# A sheet edge on Cas2: reviewing a minibinder, mutant by mutant

The binding site on this target poses a mixed chemical problem. Small greasy side chains sit among lysines, arginines, acids and amides, and the edge of a β-strand offers backbone groups that want partners. A binder has to cover the greasy patches, satisfy the polar groups and keep its own strand aligned with the target's, all at once. The target is the CRISPR-associated endoribonuclease Cas2 from Bacteria, a small protein that works with Cas1 when bacteria store fragments of foreign DNA. Structures and binding effects here are all computed from models; none has been measured.

Target sequence: MSNFSRYVIAYDISNQRERNRVSKVLSGYGFRVQKSVFECSLSASGKAKLEEELEKLNLQSGFLQIYHLNKQAKRCEIGTAPPSPDSGYAFIV

Starting minibinder: MSRKEEVLEAAKEMLKRMGVNVPEKEVEKVVDKLEEKAKSSKYAQVNMKTSKGTMYMSLEKLDDGSVKLVIIFDENGNVAFGTARLPPQ

In silico complex, binder last:
Amino acid sequence: MSNFSRYVIAYDISNQRERNRVSKVLSGYGFRVQKSVFECSLSASGKAKLEEELEKLNLQSGFLQIYHLNKQAKRCEIGTAPPSPDSGYAFIV
Amino acid sequence: MSRKEEVLEAAKEMLKRMGVNVPEKEVEKVVDKLEEKAKSSKYAQVNMKTSKGTMYMSLEKLDDGSVKLVIIFDENGNVAFGTARLPPQ
Repeated sequence: MSNFSRYVIAYDISNQRERNRVSKVLSGYGFRVQKSVFECSLSASGKAKLEEELEKLNLQSGFLQIYHLNKQAKRCEIGTAPPSPDSGYAFIV
Repeated sequence: MSRKEEVLEAAKEMLKRMGVNVPEKEVEKVVDKLEEKAKSSKYAQVNMKTSKGTMYMSLEKLDDGSVKLVIIFDENGNVAFGTARLPPQ
């Protein structure tokens, strides 16, 4: 669809409850690349809604970084692991 | 080759494919720090400043002995992203 941008989100949060809350929010928007890393394809409104939900968590034990991947950003993948449903092509829809 | 050396070589190759030109000595420092944290955990991550930008790197040891490596490099808003899975030794 038009007007979607790619994002990678990495977090470093020490409290397990807070980590689980972040993971649950992010799972509604994208897919897990690694334990504390997600990839999302979001419209401007989708990104704003995600940011609002994350701010509502009021994280106290760490931080989260949202990285905007421009169109030039290359995805390097060495030794793929196809069995993970979290690594599928979520951006198509 | 040691597992640490394999991780370092993979990181260098990932950065090359990502178009990131960070001196290899600086990549070694990031991998060294990451490996220190991975001694006591199956998942480790670091976020370190380099001469060219900031480098996030994370490492996850999987049950089959494979290792997943993620690099996110941010050079003044120009972001590069790479993943790798190293097979068991």

In the starting model, the binder's helix 1 lies over the target's C76 and I78. Its strand 4 pairs, backbone to backbone, with the same stretch of the target. Strands 1 and 2 reach the target's A10 to D12 and Q34 to S36, while strand 3 lies near the target's V8, V33, Q34 and Y67. Below, "the parent" is the best design so far, and each mutant is compared with it.

1. Y56K, on strand 2 of the binder, is predicted to be very harmful. In the parent, Y56 rests against the target's A10 and V37. K56 keeps A10, gives up V37, and picks up Y67 and a hydrogen bond to Q65. Elsewhere, binder residue Y43 loses its side-chain bond to the backbone of S36. A likely reason is that a charged, flexible lysine is a poor substitute for an aromatic ring beside small greasy residues, even with a new hydrogen bond. The parent is unchanged.

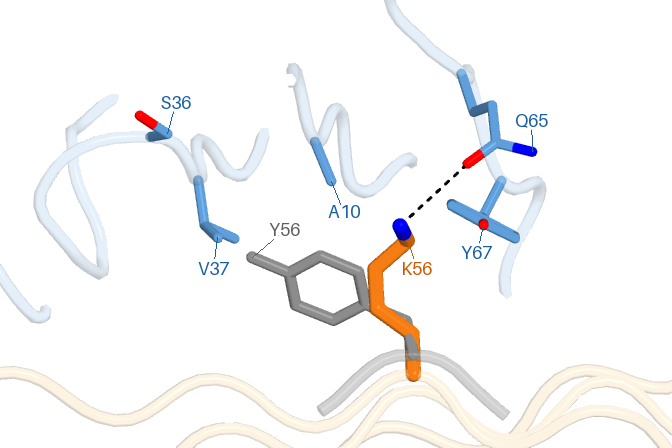
Close-up of Y56K, with the old side chain in gray, the new one in orange and target residues A10, S36, V37, Q65 and Y67 in blue. Throughout, dashed lines are the polar contacts of just the one model drawn; only those that persist from model to model count as bonds in the text.

2. E13R, on helix 1, is inferior to the parent by the score. The direct contact hardly changes: E13 and R13 both lie against the target's I78. The losses are at neighboring binder residues, where R17 leaves I78 and E60 leaves Q34. One possible reason is that the replacement puts a second positive charge one helical turn from R17, and the two repel. The parent stays as it was.

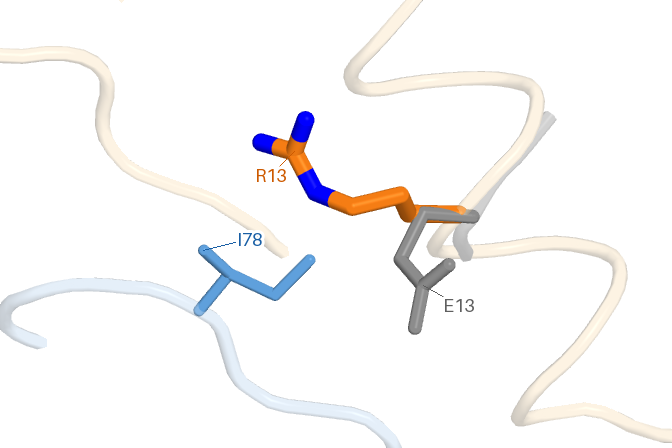
Close-up of E13R, showing the old and new side chains and target residue I78.

3. K68M, on strand 3, is predicted to be harmless, with no real change in score. The side chain of K68 bonds to the backbone of the target's V33. M68 cannot do that, but it lies against Q34 instead, and its own backbone bonds to Q34. Binder residue S58 loses its backbone bond to the same glutamine. The gains and losses plausibly cancel. With nothing gained overall, the replacement is not carried forward.

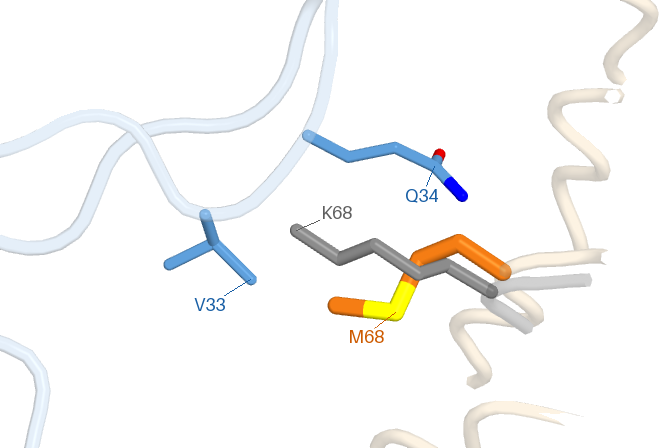
Close-up of K68M, showing the old and new side chains and target residues V33 and Q34.

4. R17Y, on helix 1, makes the modelled interface deteriorate. R17 lies along the target's C76 and I78, whereas Y17 holds no steady contact with the target. The disturbance also reaches strand 4, where F81 and T83 lose backbone pairing with C76, and T83 loses it with I78 too. The long arginine chain probably covers ground here that the stiffer tyrosine does not. The parent keeps R17.

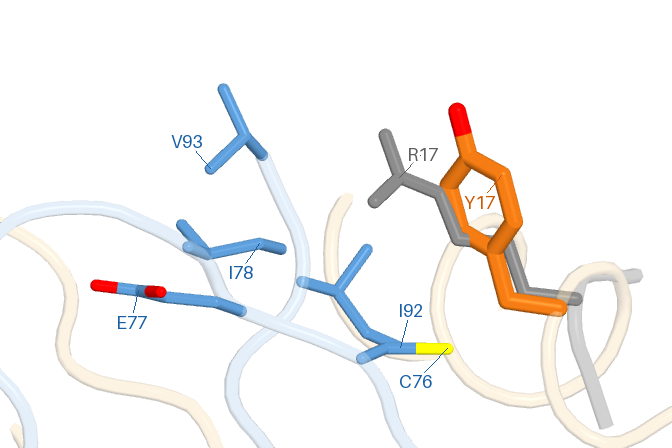
Close-up of R17Y, showing the old and new side chains and target residues C76, E77, I78, I92 and V93.

5. G82R, on strand 4, is predicted to be very harmful. G82 only grazes the target's C76, but it sits between F81 and T83, two residues whose backbones pair with the target. The model cannot place R82 with any certainty, so its contacts say little. The simplest inference is one of size: a position occupied by a residue with no side chain has little room for a long, charged one. The glycine stays.

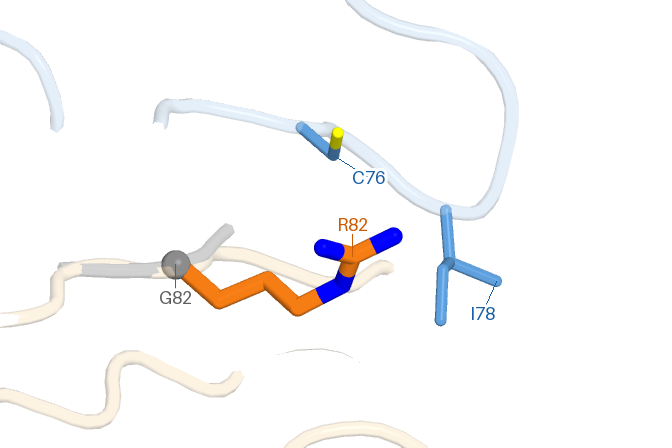
Close-up of G82R, showing the old and new side chains and target residues C76 and I78.

6. K68E + V70I, both on strand 3, gives a mutant inferior to the parent. I70 touches more of the target than V70 does, adding V33 and V37 to Q34. E68 loses the lysine's side-chain bond to the backbone of V33 and bonds to Q34 through its own backbone. Binder residue F81 also loses V33. Losing the lysine's bond is not enough to explain the result, because K68M loses it too without harm. The glutamate's negative charge may matter, but the pair is not separated, so neither replacement can be blamed alone. Neither is kept.

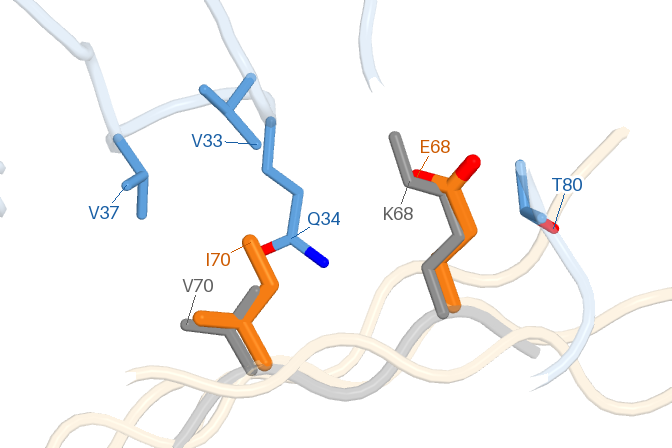
Close-up of V70I and K68E, showing the old and new side chains and target residues V33, Q34, V37 and T80.

7. M18Q, on helix 1, leaves the score about level with the parent's. M18 makes only slight contact with the target's C76, and Q18 makes equally slight contact with K74. Binder residue R17 loses its hold on I78, while K68 gains a backbone bond to Q34. Since neither side chain does much at the interface, a neutral result is unsurprising. The parent keeps M18.

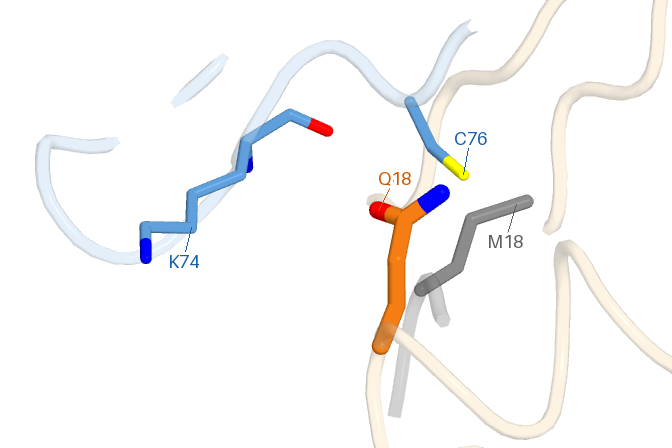
Close-up of M18Q, showing the old and new side chains and target residues K74 and C76.

8. M18F, at the same helix position, is far superior to the parent by the score. The marginal touch on the target's C76 becomes firm contact with both C76 and K74, and no other contact is seen to change. The inference is that a broad, flat ring covers the cysteine and the greasy stem of the lysine, which the methionine leaves largely exposed. M18F is carried forward, and the parent now contains F18.

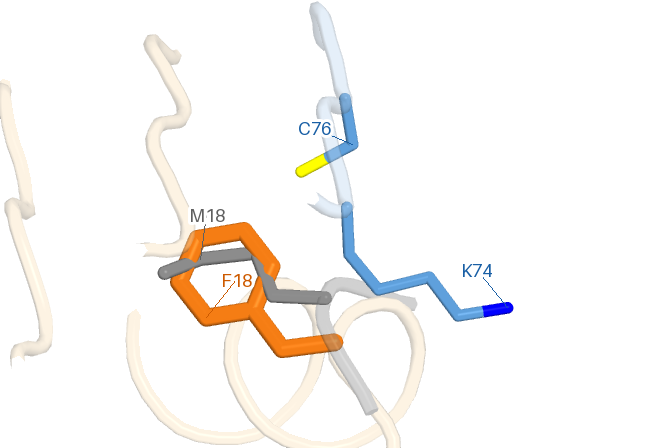
Close-up of M18F, showing the old and new side chains and target residues K74 and C76.

9. M14R, on helix 1, is predicted to be very harmful. M14 covers the target's C76 and I78, both largely apolar. R14 has no reliable position in the model, so that cover can no longer be counted on. A charged group probably pays a price for sitting against such a surface, where the methionine suits it. The parent keeps M14.

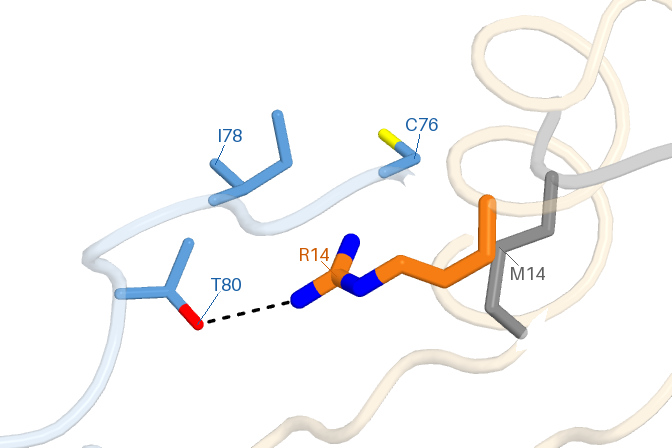
Close-up of M14R, showing the old and new side chains and target residues C76, I78 and T80.

10. F81Y, on strand 4, makes the modelled interface deteriorate. F81 sits among the target's V8, V33, L69 and R75. Y81 keeps all of these except V33, and adds contact and a hydrogen bond to E39. The backbone pairing with K74 and C76 survives. It seems that the added hydroxyl's bond does not repay the lost greasy contact, though S58 also loses its backbone bond to Q34. The phenylalanine stays.

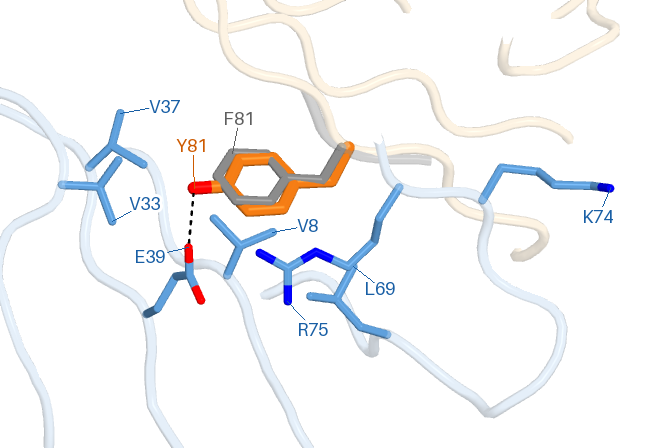
Close-up of F81Y, showing the old and new side chains and target residues V8, V33, V37, E39, L69, K74 and R75.

11. Y43L + F81Y, on strands 1 and 4, is far inferior to the parent. Y81 behaves as it does in the F81Y mutant, again gaining E39 and losing V33. On strand 1, Y43 touches the target's Q34, K35 and S36 and bonds through its side chain to the backbone of S36; L43 keeps only K35. F81Y alone costs less on this same parent, so Y43L appears to add harm. Leucine cannot form the tyrosine's hydrogen bond, which fits. Both replacements are dropped.

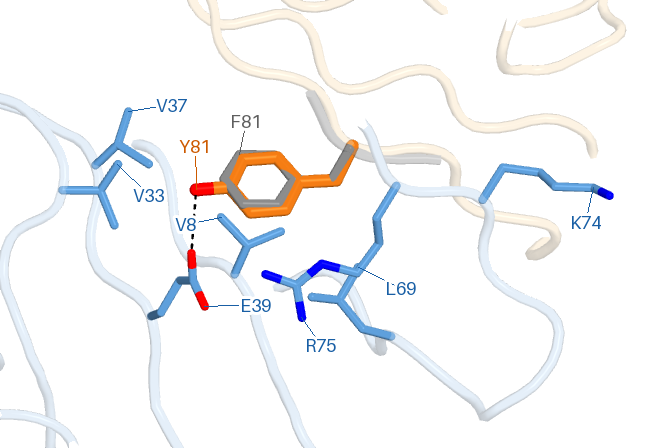
Close-up of F81Y, showing the old and new side chains and target residues V8, V33, V37, E39, L69, K74 and R75.

12. E60Y, on strand 2, is predicted to be very harmful. E60 lies against the target's Q34, and its side chain bonds to the backbone of K35. Y60 just grazes Q34 and makes no such bond, and the backbone bond from S58 to Q34 goes as well. The likely reason is that this polar spot rewards a hydrogen bond more than it rewards a ring. The parent keeps E60.

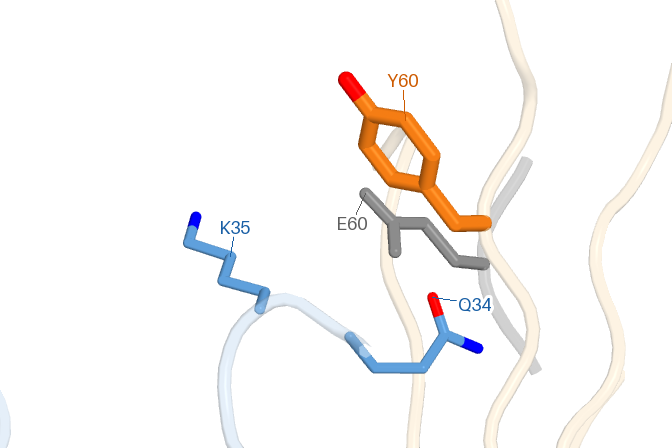
Close-up of E60Y, showing the old and new side chains and target residues Q34 and K35.

13. Q45I + Y56W, on strands 1 and 2, is superior to the parent by the score. I45 gives up two hydrogen bonds, one to the backbone of the target's Y11 and one to D12, and keeps only its contact with D12. W56 exchanges V37 for Y11 and F63 while holding A10. Binder residue Y43 also gains a bond to Q34. The wider tryptophan ring among aromatic neighbors may well outweigh the lost bonds, but the two replacements are never separated. Both are carried forward, so the parent now has F18, I45 and W56.

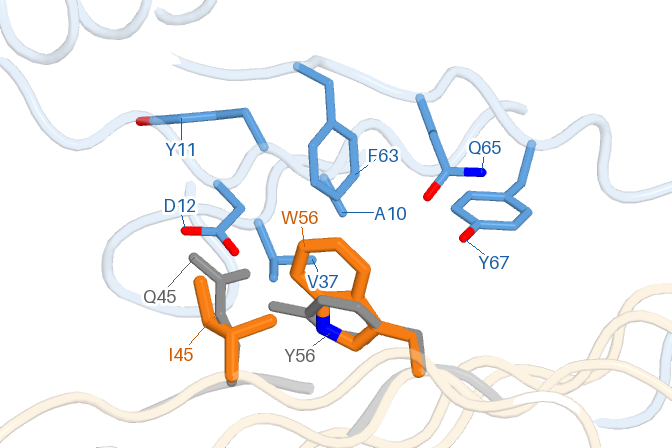
Close-up of Y56W and Q45I, showing the old and new side chains and target residues A10, Y11, D12, V37, F63, Q65 and Y67.

14. A84G, on strand 4, is predicted to be very harmful. A84 rests its methyl group on the target's I78, and G84 has no side chain to do the same. Losses also appear farther away: Y43 gives up its bonds to Q34 and to the backbone of S36, and S58 its backbone bond to Q34. Glycine also makes a strand more flexible, which could help explain so large an effect from so small a change. The alanine stays.

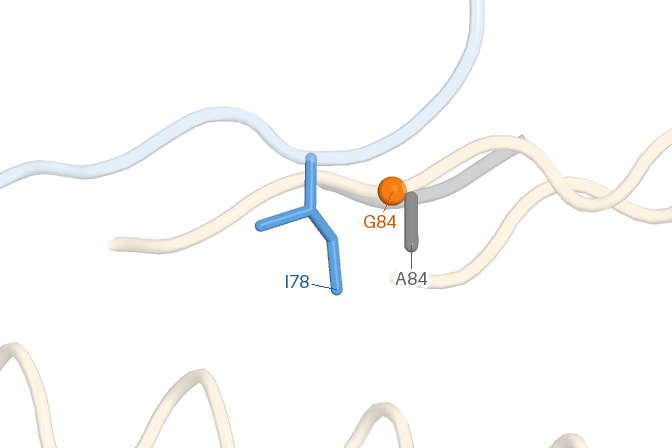
Close-up of A84G, showing the old and new side chains and target residue I78.

15. F81Y, now tried on the newer parent, is predicted to be harmless. Y81 again bonds to the target's E39 and touches V8 and L69, but it loses both V33 and R75. The backbone pairing holds. The contacts do not explain why the same replacement is neutral here and harmful earlier; the changed surroundings or the imprecision of the prediction could account for it. The parent keeps F81.

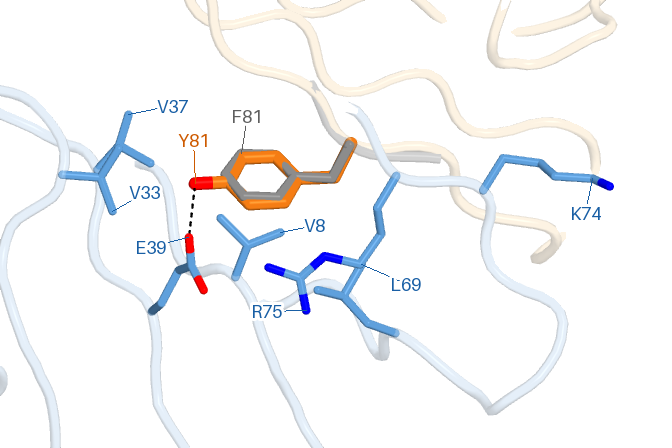
Close-up of F81Y, showing the old and new side chains and target residues V8, V33, V37, E39, L69, K74 and R75.

16. N78E + A84R, both on strand 4, is far inferior to the parent. Neither residue 78 side chain does much: N78 brushes the target's N70, and E78 brushes Q72. At position 84, the alanine's contact with I78 shrinks to a graze. On helix 1, E13 loses I78 and F18 loses K74. A long, charged arginine probably fits poorly where a methyl group sits, but the pair is not separated and the blame stays open. Neither replacement is kept.

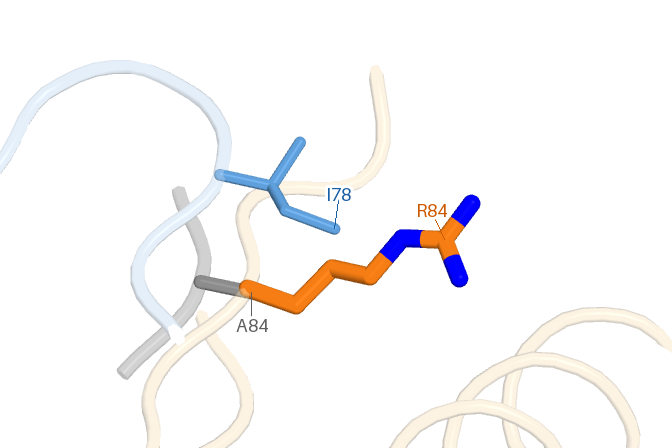
Close-up of A84R, showing the old and new side chains and target residue I78.

17. K68L, on strand 3, makes the modelled interface improve. K68 bonds through its side chain to the backbone of the target's V33 and lies against that valine. L68 gives up both, rests on Q34, and keeps the backbone bond to Q34 already present in the parent. Binder residue V70 gains V37. A plausible reason is that an uncharged, greasy side chain sits more cheaply in this largely apolar stretch. K68L is carried forward.

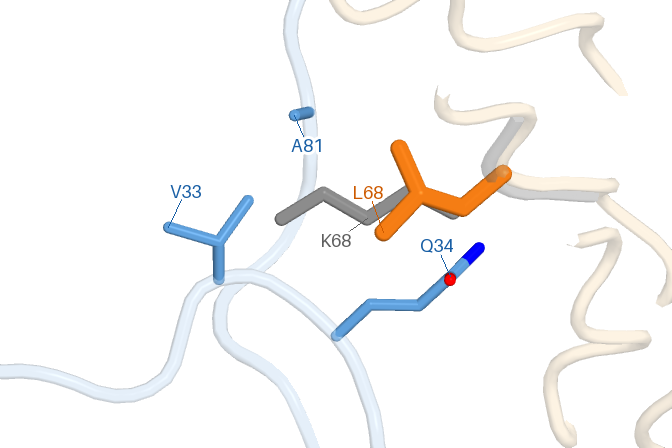
Close-up of K68L, showing the old and new side chains and target residues V33, Q34 and A81.

The best design overall is this last mutant, which combines M18F, Q45I, Y56W and K68L. It is predicted to be far superior to the starting minibinder.

Final design: MSRKEEVLEAAKEMLKRFGVNVPEKEVEKVVDKLEEKAKSSKYAIVNMKTSKGTMWMSLEKLDDGSVLLVIIFDENGNVAFGTARLPPQ

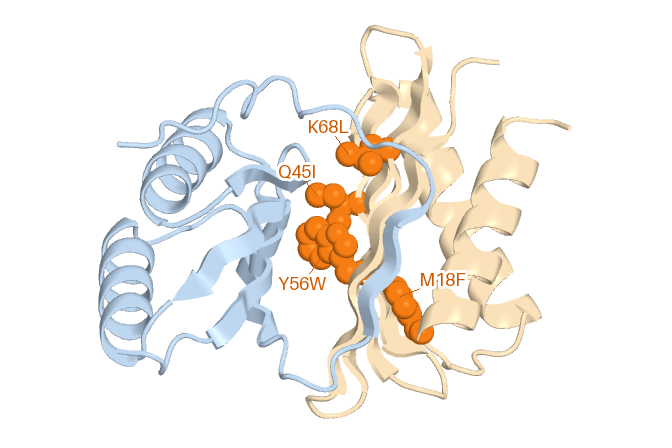
The whole final complex, with the target in pale blue, the binder in pale orange and the side chains that differ from the start shown as orange spheres.

What this target wants, as far as the predictions go, is a greasy helix face, a compact pairing strand and a few well-placed polar groups. On helix 1, they favor an apolar residue at 14 and a broad aromatic at 18, together covering the target's K74, C76 and I78. Arginine serves at 17 but not at 13 or 14, so the value of positive charge depends on the exact position.

On strand 4, which pairs with the target's K74, C76 and I78, small residues are favored: glycine at 82 and alanine at 84. Arginine at 82 is best avoided, and probably at 84 too, though there it was tried only alongside N78E. Glycine at 84 is also predicted to be costly. Phenylalanine is the safer choice at 81, since tyrosine is harmful in one parent and neutral in another.

Around the target's Q34 to S36, the predictions favor keeping E60 and its hydrogen bond, and probably Y43 as well. At 68, leucine looks best and methionine acceptable; glutamate looks doubtful, having been tried only with V70I. At 56, an aromatic is favored over lysine. Tryptophan is promising there, but its benefit cannot be separated from that of isoleucine at 45. The broader lesson is that a new hydrogen bond does not by itself make up for lost greasy contact, as Y56K and the first F81Y mutant suggest, while a polar side chain already bonded to the target's backbone should be replaced only with care.